Fitting a nanobody to the surface of CheW

How does a protein grip a surface on which greasy and charged groups lie side by side? Covering a hydrocarbon side chain frees ordered water, but covering a charge strips away water that a new partner must replace. That is the problem posed by our site on the chemotaxis protein CheW from Bacteroidota, a patch of strands and loops with a short stretch of helix. Every structure and binding effect here is predicted by computation, and none is measured at the bench.

The target sequence is: MEKLNSYLTFKLGNETFAANVTHVLHILGVPEITKMPNSPDYVLGVMNLRGQVLPVIDPHPRFKIKPQETTKNTCIVVLEITINDEKFQIGSLMDSVQEVIEVDKANILPPPELGTEYNSKYIEGVIQKGEKFILILNITQVFSELSSDIK

The starting nanobody is: DVQLVESGGGLVQPGGSLRLSCAYSGSFDIIAYMDWYRQAPGKERELVAGISILRFINADSTNYADSVKGRFTISRDSAKNTVYLQMNSLKPEDTAVYYCNADVFRDGQPYNYWGQGTQVTVSS

Here is the predicted structure of the unmutated complex.
């Protein structure tokens, strides 16, 4: 059986998010990032990953979360997304990576309408783990507007 | 700590094949990615192949240097905690020490580990 219900959990500020591991190519410590002129503020620059150059994105503003100072836990999650049948790799800056969890799809709750401070189109579901809630990102939706601007 | 142990190197004639193994063990929360690198005498280490351990979908989880595409195949056996490098159509230029590398997370922190290497020699 494929592990299509496995999620990587990570932090942006005090909020816990998750991404389906099918989108996660790599997780690494923060490398040298080369700033790009004339790029949007949420684009931190580019990085070299095994000889390939890919953009590094700061997702904090998309979720109205104050950017955090870099710590020893700060990392880059390399994501693969498909937009218009084309695959793109991006580095996404996370305050920390926590764990991989297995989730039964039947236990995924719909995104809450009340109490959220960000566009619900970026959240595809909620996982309750104990007394905590984990927000599952719609990875394609979160980054689709970036691809639209780049084209 | 994570330990990486390479094996399977040796002497082989041009056109021959070898399969390298990298067994991983130890204390970790996540192994995200594993690579094979090689280093010929007097040269810098260079990437050969890589595989995403997190992603369980087919061949799209792998990456290869141009110099080995079509000849080398990286794969894994999760039950044995092992990553393999199948090397076919070997050339003298493939002579090097081959190293396994892993990107690992433990206690919320990223770590990178190297194996000790295994010698591959391609010669008549």
């Amino acid at each position: 059986m494929e592990k299509l219900n496995s999620y990587l959990t990570f932090k942006l500020g005090n909020e816990t998010f998750a991404a389906n591991v099918t989108h996660v190519l790599h997780i690494l410590g923060v490398p040298e990032i080369t700033k790009m002129p004339n790029s949007p503020d949420y684009v931190l620059g580019v990085m070299n990953l095994r000889g390939q150059v890919l953009p590094v994105i700061d997702p904090h503003p998309r979720f109205k979360i104050k950017p955090q100072e870099t710590t020893k836990n700060t990392c880059i999650v390399v994501l693969e997304i498909t937009i218009n049948d084309e695959k793109f790799q991006i580095g996404s800056l996370m305050d920390s990576v926590q764990e991989v969890i297995e989730v039964d799809k039947a236990n995924i709750l719909p995104p809450p309408e009340l109490g959220t401070e960000y566009n619900s189109k970026y959240i595809e579901g909620v996982i309750q783990k104990g007394e905590k809630f984990i927000l599952i990102l719609n990875i394609t939706q979160v980054f689709s507007e970036l691809s639209s601007d780049i084209k | 700590d994570v330990q990486l142990v390479e094996s399977g190197g040796g002497l082989v004639q041009p056109g021959g094949s070898l399969r390298l193994s990298c067994a991983y063990s130890g204390s970790f929360d996540i192994i995200a990615y594993m690579d094979w690198y090689r280093q010929a005498p007097g040269k810098e280490r260079e990437l050969v192949a890589g595989i995403s351990i997190l992603r369980f979908i087919n061949a799209d989880s792998t990456n290869y240097a141009d110099s080995v595409k079509g000849r080398f195949t990286i794969s894994r056996d999760s039950a044995k905690n092992t990553v393999y490098l199948q090397m076919n159509s070997l050339k003298p230029e493939d002579t090097a020490v081959y190293y396994c590398n892993a990107d690992v997370f433990r206690d919320g922190q990223p770590y990178n580990y190297w194996g000790q290497g295994t010698q591959v020699t391609v010669s008549s």

Residues are numbered sequentially along each chain, with no antibody numbering scheme. A script picks the mutations, always in the binder, and each mutant is compared with the parent sequence, meaning the best design so far.

We begin in CDR3 with P110D, at a proline that rests against the target's Gly29. Computed binding goes down. The mutant has no reliable pose, so we cannot read its contacts, but aspartate plausibly brings both unwanted flexibility and a charge that glycine cannot balance.

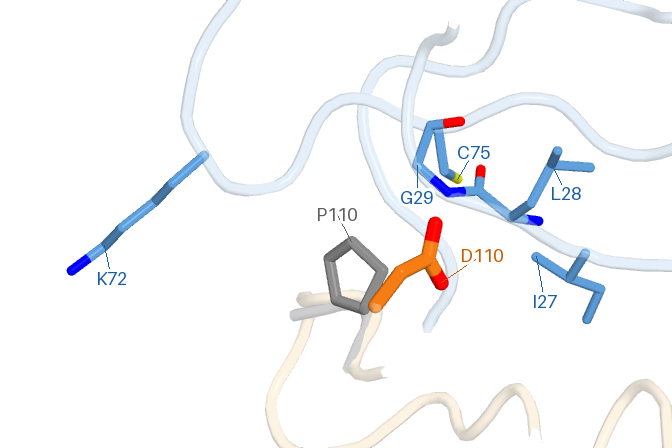
P110D is overlaid on the parent's pose near target Leu28, Gly29 and Cys75, with the old side chain gray, the new one orange and target residues blue. Here and below, any dashes link polar atoms that lie close in one sampled model; the text goes by what most predictions agree on, which may be fewer bonds.

Now take D103N together with F105Y. The binder's Asp103 hydrogen-bonds to target His26, while Phe105 lies against target Ile27, Leu28, Cys75 and Val97. The modelled interaction gets weaker, and no dependable pose emerges. One mutation removes a charge and the other adds a hydroxyl, and this mutant alone cannot separate their effects.

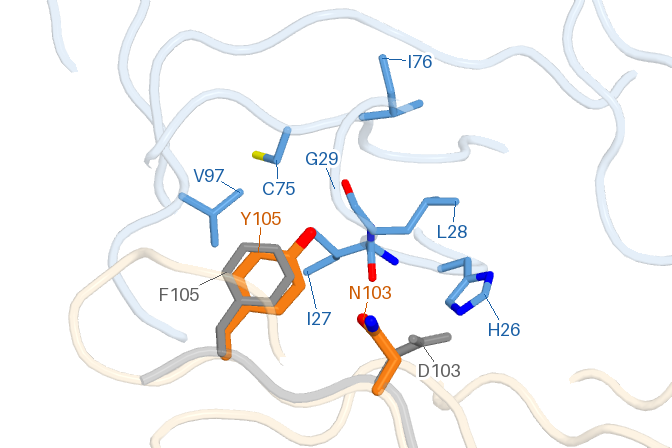
D103N and F105Y are overlaid on the parent's pose near target His26, Ile27, Leu28 and Val97.

What about F105Y by itself, at that same nonpolar patch? Computed binding stays about level, and we keep the starting sequence. Tyrosine holds on to target Cys75 and Val97 and hydrogen-bonds to the Val97 backbone, but leaves Ile27 and Leu28, while the binder's Ser52 loses target Leu25. Gains and losses seem to cancel. This suggests that the previous drop comes from D103N, alone or in combination with the tyrosine.

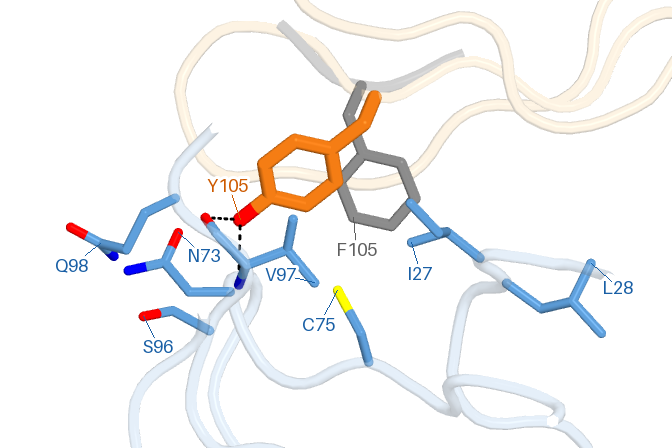
F105Y is shown with target Ile27, Leu28, Cys75 and Val97.

In CDR2, L54I changes a leucine that touches target Val24 and Ile27. The modelled interaction gets much stronger, and this mutant becomes the parent sequence. Isoleucine keeps both partners and also reaches target Leu8, Val21 and Val100. The two side chains are isomers, so the likely explanation is shape: branching closer to the backbone appears to fit this hydrophobic cluster better.

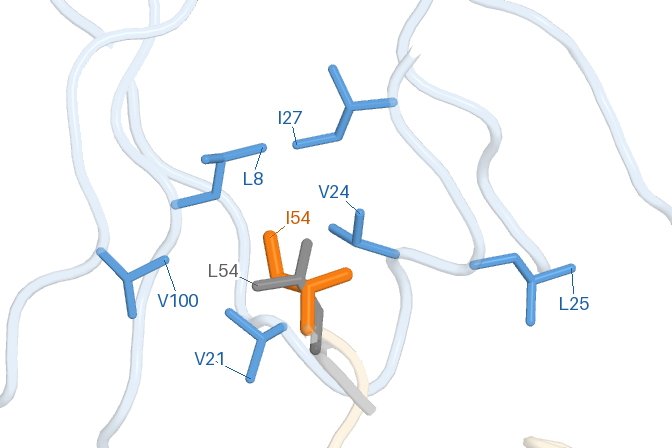
L54I is shown with target Leu8, Val21, Val24, Ile27 and Val100.

The next mutant combines I54L, which takes that isoleucine out of its cluster, with F56P, at a phenylalanine that only grazes target Met1 and Val21. Computed binding goes up, and both mutations pass into the parent sequence. Leu54 touches target Val21 and Val24, Pro56 sits against target Thr22, and the binder's Asp103 gains a salt bridge to target Arg50. Since this design differs from the start only by F56P, the proline accounts for the gain over the start, perhaps by stiffening CDR2 in a useful shape. Whether isoleucine would do better beside it remains untested.

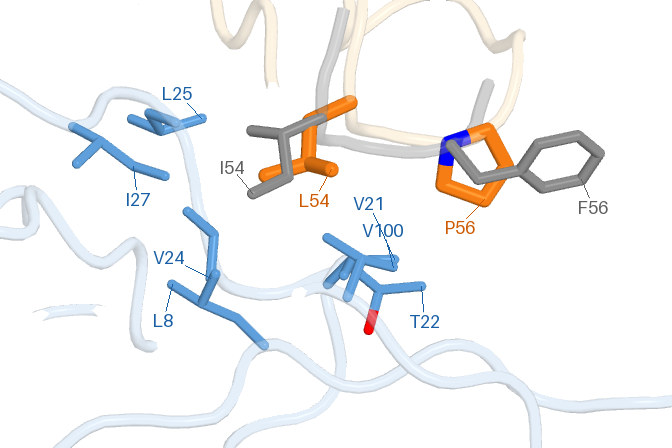
I54L and F56P are shown with target Val21, Thr22, Val24 and Ile27.

Consider Y33D with S52G. Tyr33, in CDR1, leans on target His26, and Ser52 now has no lasting partner. Computed binding goes down sharply. Asp33 makes hydrogen bonds to His26 and the backbone of target Ile27, and Gly52 just brushes target Leu25, but the binder's Ile30 loses target Ile27 and Val100. The new bonds may not repay the lost packing, or glycine may loosen the loop; either mutation could be responsible.

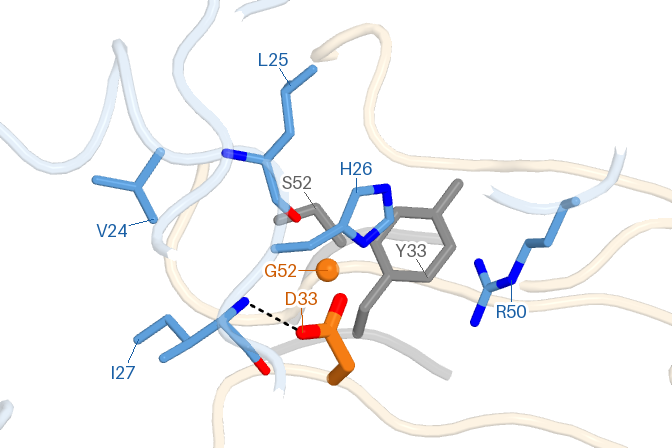
Y33D and S52G are shown with target Leu25, His26 and Ile27.

I53L alters a residue with no persistent contact with the target. The modelled interaction gets weaker. Leucine finds no partner either, although its neighbor Leu54 trades target Val21 for Ile27, and the binder's Ile30 lets go of Ile27. Direct contacts do not explain this result; an effect on loop shape is possible.

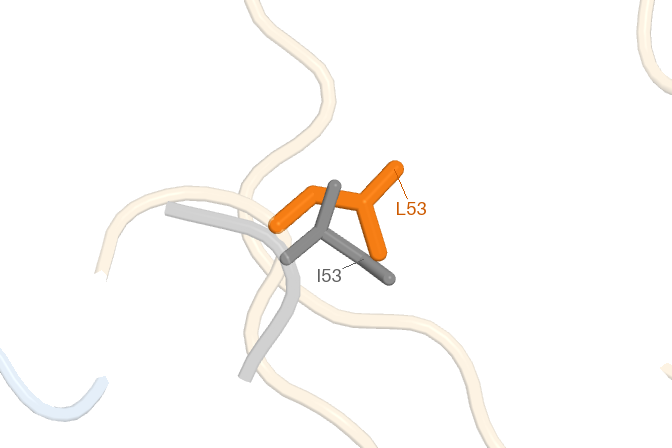
I53L is shown with no target residue near enough to draw.

Back in CDR3, F105D replaces a ring that, in this parent sequence, touches target Val97. Computed binding goes down a long way. Asp105 holds no stable contact, the binder shifts position, and its Asp103 comes away from target Leu28. Tyrosine was tolerated here, so the trouble is probably a short, charged side chain facing a surface that favors nonpolar bulk.

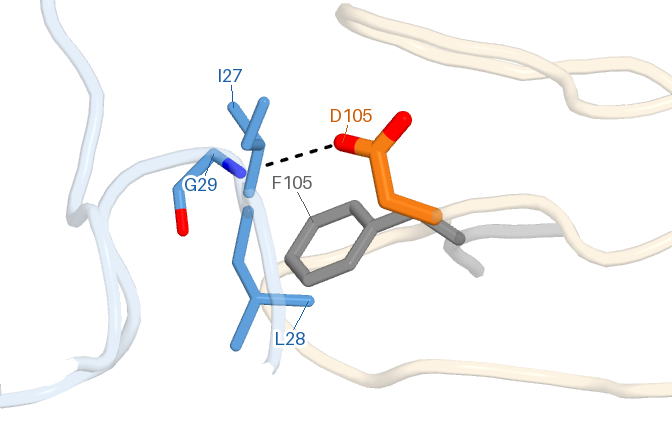
F105D is shown near target Ile27, Leu28 and Gly29, with the old binder overlaid on the new pose.

R55W arrives together with P110Q. Arg55 forms a salt bridge with target Glu80, hydrogen-bonds to the backbone of target Thr22, and lies against Thr22 and Leu25. Pro110 by now covers target Leu28, Gly29 and Cys75. The modelled interaction gets much weaker, with no trustworthy pose. Tryptophan cannot supply arginine's charge, and glutamine lacks proline's rigid ring, so both are plausible causes.

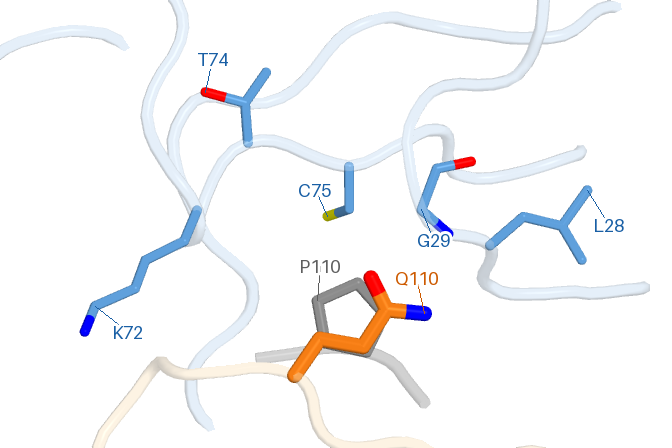
P110Q is shown with target Leu28, Gly29 and Cys75.

Next we pair I30P with S52V. Ile30 nestles against target Ile27, Glu99 and Val100, whereas Ser52 has no regular contact. Here computed binding goes down steeply, and the binder's placement is uncertain. Proline could bend CDR1 and withdraw its packing, or valine could crowd CDR2, and we cannot tell which.

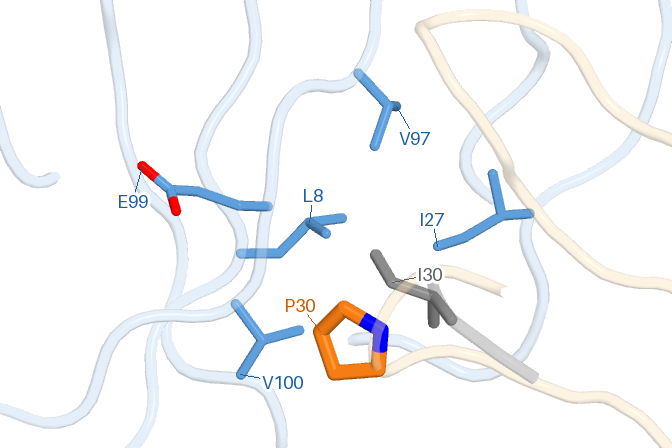
I30P is overlaid on the parent's pose near target Ile27, Glu99 and Val100.

L54F puts an aromatic ring in place of the leucine on target Val21 and Val24. The modelled interaction gets weaker. Phenylalanine keeps those partners and adds target Leu25, His26 and Ile27, yet next door the binder's Arg55 loses its salt bridge to target Glu80, gaining a hydrogen bond to the Val24 backbone. The ring seems to win its extra contact by disturbing a neighbor, a reminder that touching more need not mean fitting better.

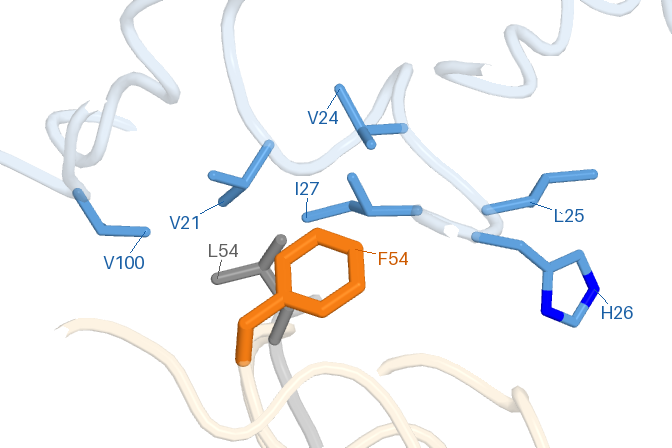
L54F is shown with target Val21, Val24, Leu25, His26 and Ile27.

Now S52A comes with F105L, changing the unpartnered serine and the ring on target Val97. Computed binding goes up greatly, and the parent sequence takes on both mutations. Ala52 lightly touches target Val24 and Leu25, and Leu105 keeps Val97. Elsewhere, the binder's Ala32 gains target His26, Tyr33 gains Leu25, and Leu54 gains Val100. Compact nonpolar side chains may let the loops settle more snugly, though neither mutation is tested alone.

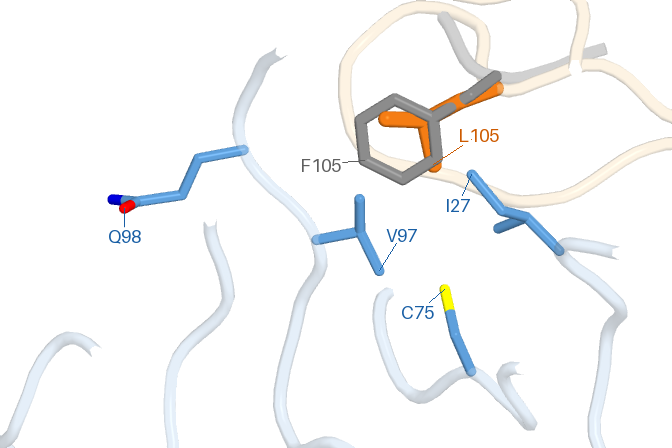
F105L is shown with target Ile27, Cys75 and Val97.

Q109D places an acid where glutamine lies against target Lys72. The modelled interaction gets far weaker, and no convincing pose is found. Opposite charges might be expected to attract, but aspartate may be too short to preserve the packing, and an exposed lysine is already well served by water.

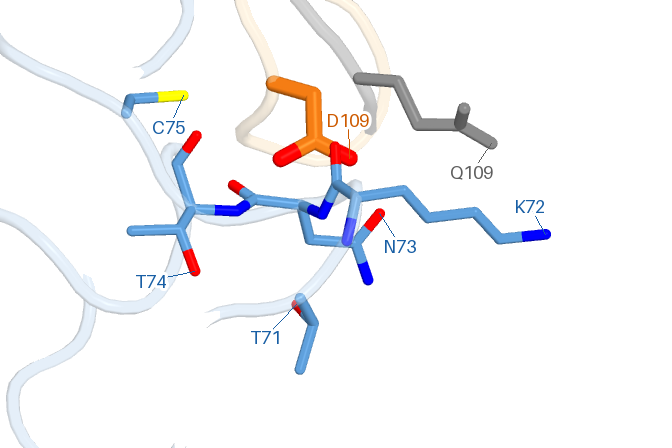
Q109D is overlaid on the parent's pose near target Lys72, Asn73 and Thr74.

Q109E tries the longer acid beside that lysine, along with P110V at the proline on target Leu28, Gly29 and Cys75. Computed binding goes down heavily. Glu109 does form a salt bridge with Lys72, and Val110 exchanges Cys75 for target Ile27. Meanwhile, the binder's framework loses the hydrogen bond from Tyr37 to target Arg50 and the salt bridge from Asp60 to target Lys87. The new ion pair apparently cannot offset the wider disturbance, which either mutation might cause.

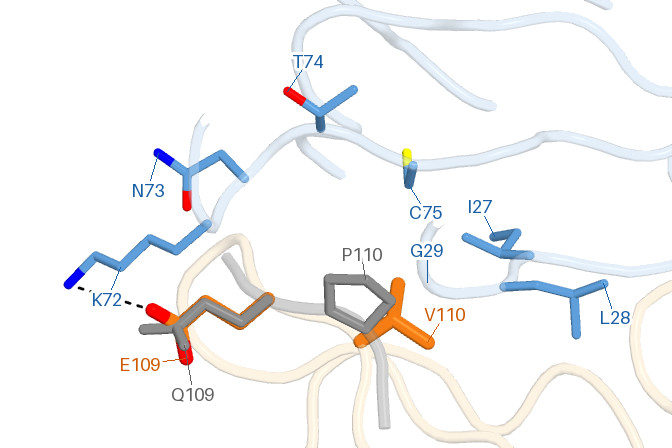
Q109E and P110V are shown with target Ile27, Leu28, Gly29 and Lys72.

In CDR1, I30D changes the isoleucine on target Ile27, Glu99 and Val100. The modelled interaction gets much weaker, leaving no pose we can rely on. Aspartate would likely sacrifice hydrophobic packing while bringing a negative charge close to Glu99.

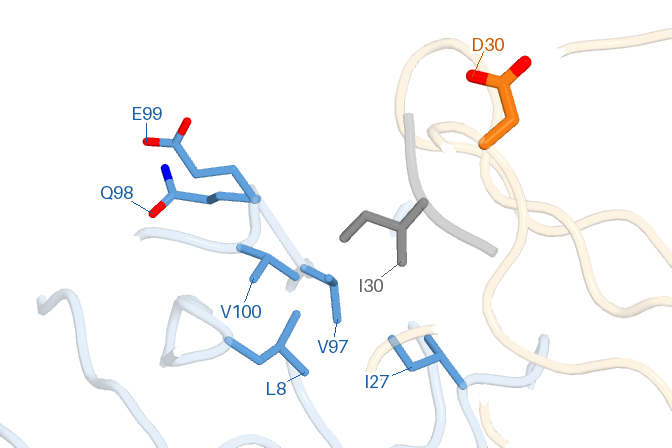
I30D is overlaid on the parent's pose near target Ile27, Glu99 and Val100.

Then comes A32V with P110S. Ala32 sits against target His26 and Ile27, and Pro110 against target Leu28, Gly29 and Cys75. Computed binding goes down by a wide margin. Val32 keeps alanine's partners, but Ser110 touches only Ile27. The binder moves, its Ile30 leaves Ile27 and Glu99, and its Tyr37 loses the hydrogen bond to target Arg50. Extra bulk in CDR1, a looser CDR3, or both could be responsible.

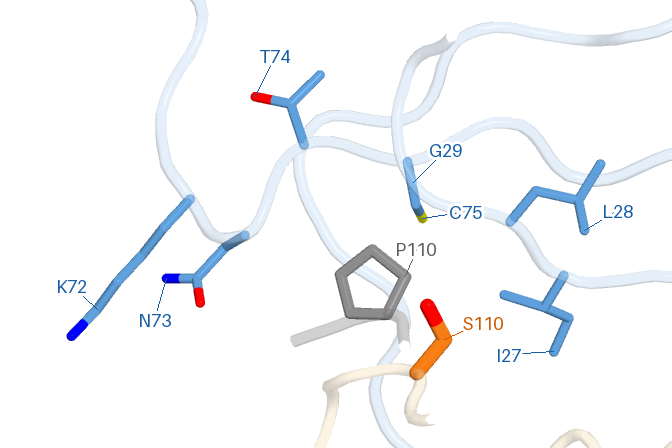
A32V and P110S are shown with target His26, Ile27, Leu28 and Gly29.

The best design overall therefore carries S52A, F56P and F105L. Its computed binding is far stronger than that of the start, and its interface is predicted with confidence.

Its sequence is: DVQLVESGGGLVQPGGSLRLSCAYSGSFDIIAYMDWYRQAPGKERELVAGIAILRPINADSTNYADSVKGRFTISRDSAKNTVYLQMNSLKPEDTAVYYCNADVLRDGQPYNYWGQGTQVTVSS

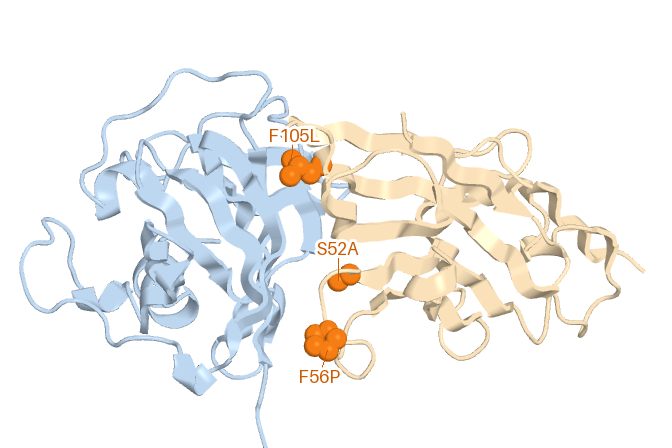
The final complex is shown with the target pale blue, the binder pale orange and the side chains that differ from the start as orange spheres.

So what does this target want? The predictions favor well-fitted nonpolar side chains: the binder's Ile30 on target Ile27 and Val100, a branched aliphatic residue at binder position 54 on target Val21 and Val24, and nonpolar bulk at binder position 105 on target Val97, with Leu105 alongside Ala52 the best combination seen. They also favor proline at binder position 56, against target Thr22, and at 110, against target Leu28, Gly29 and Cys75. Every mutant lacking Pro110 fares worse, although only one changes it alone.

Around this packing, the favored model pairs the binder's Arg55 with target Glu80, Asp60 with target Lys87, and Asp103 with target His26 and Arg50. That arginine also engages the binder's Asp35, Tyr37 and Asn101, though these polar contacts are not tested singly. The predictions favor keeping Ile53 and the neutral Gln109, and avoiding phenylalanine at binder position 54 and new acids at 30, 105, 109 and 110, even when a target lysine lies within reach.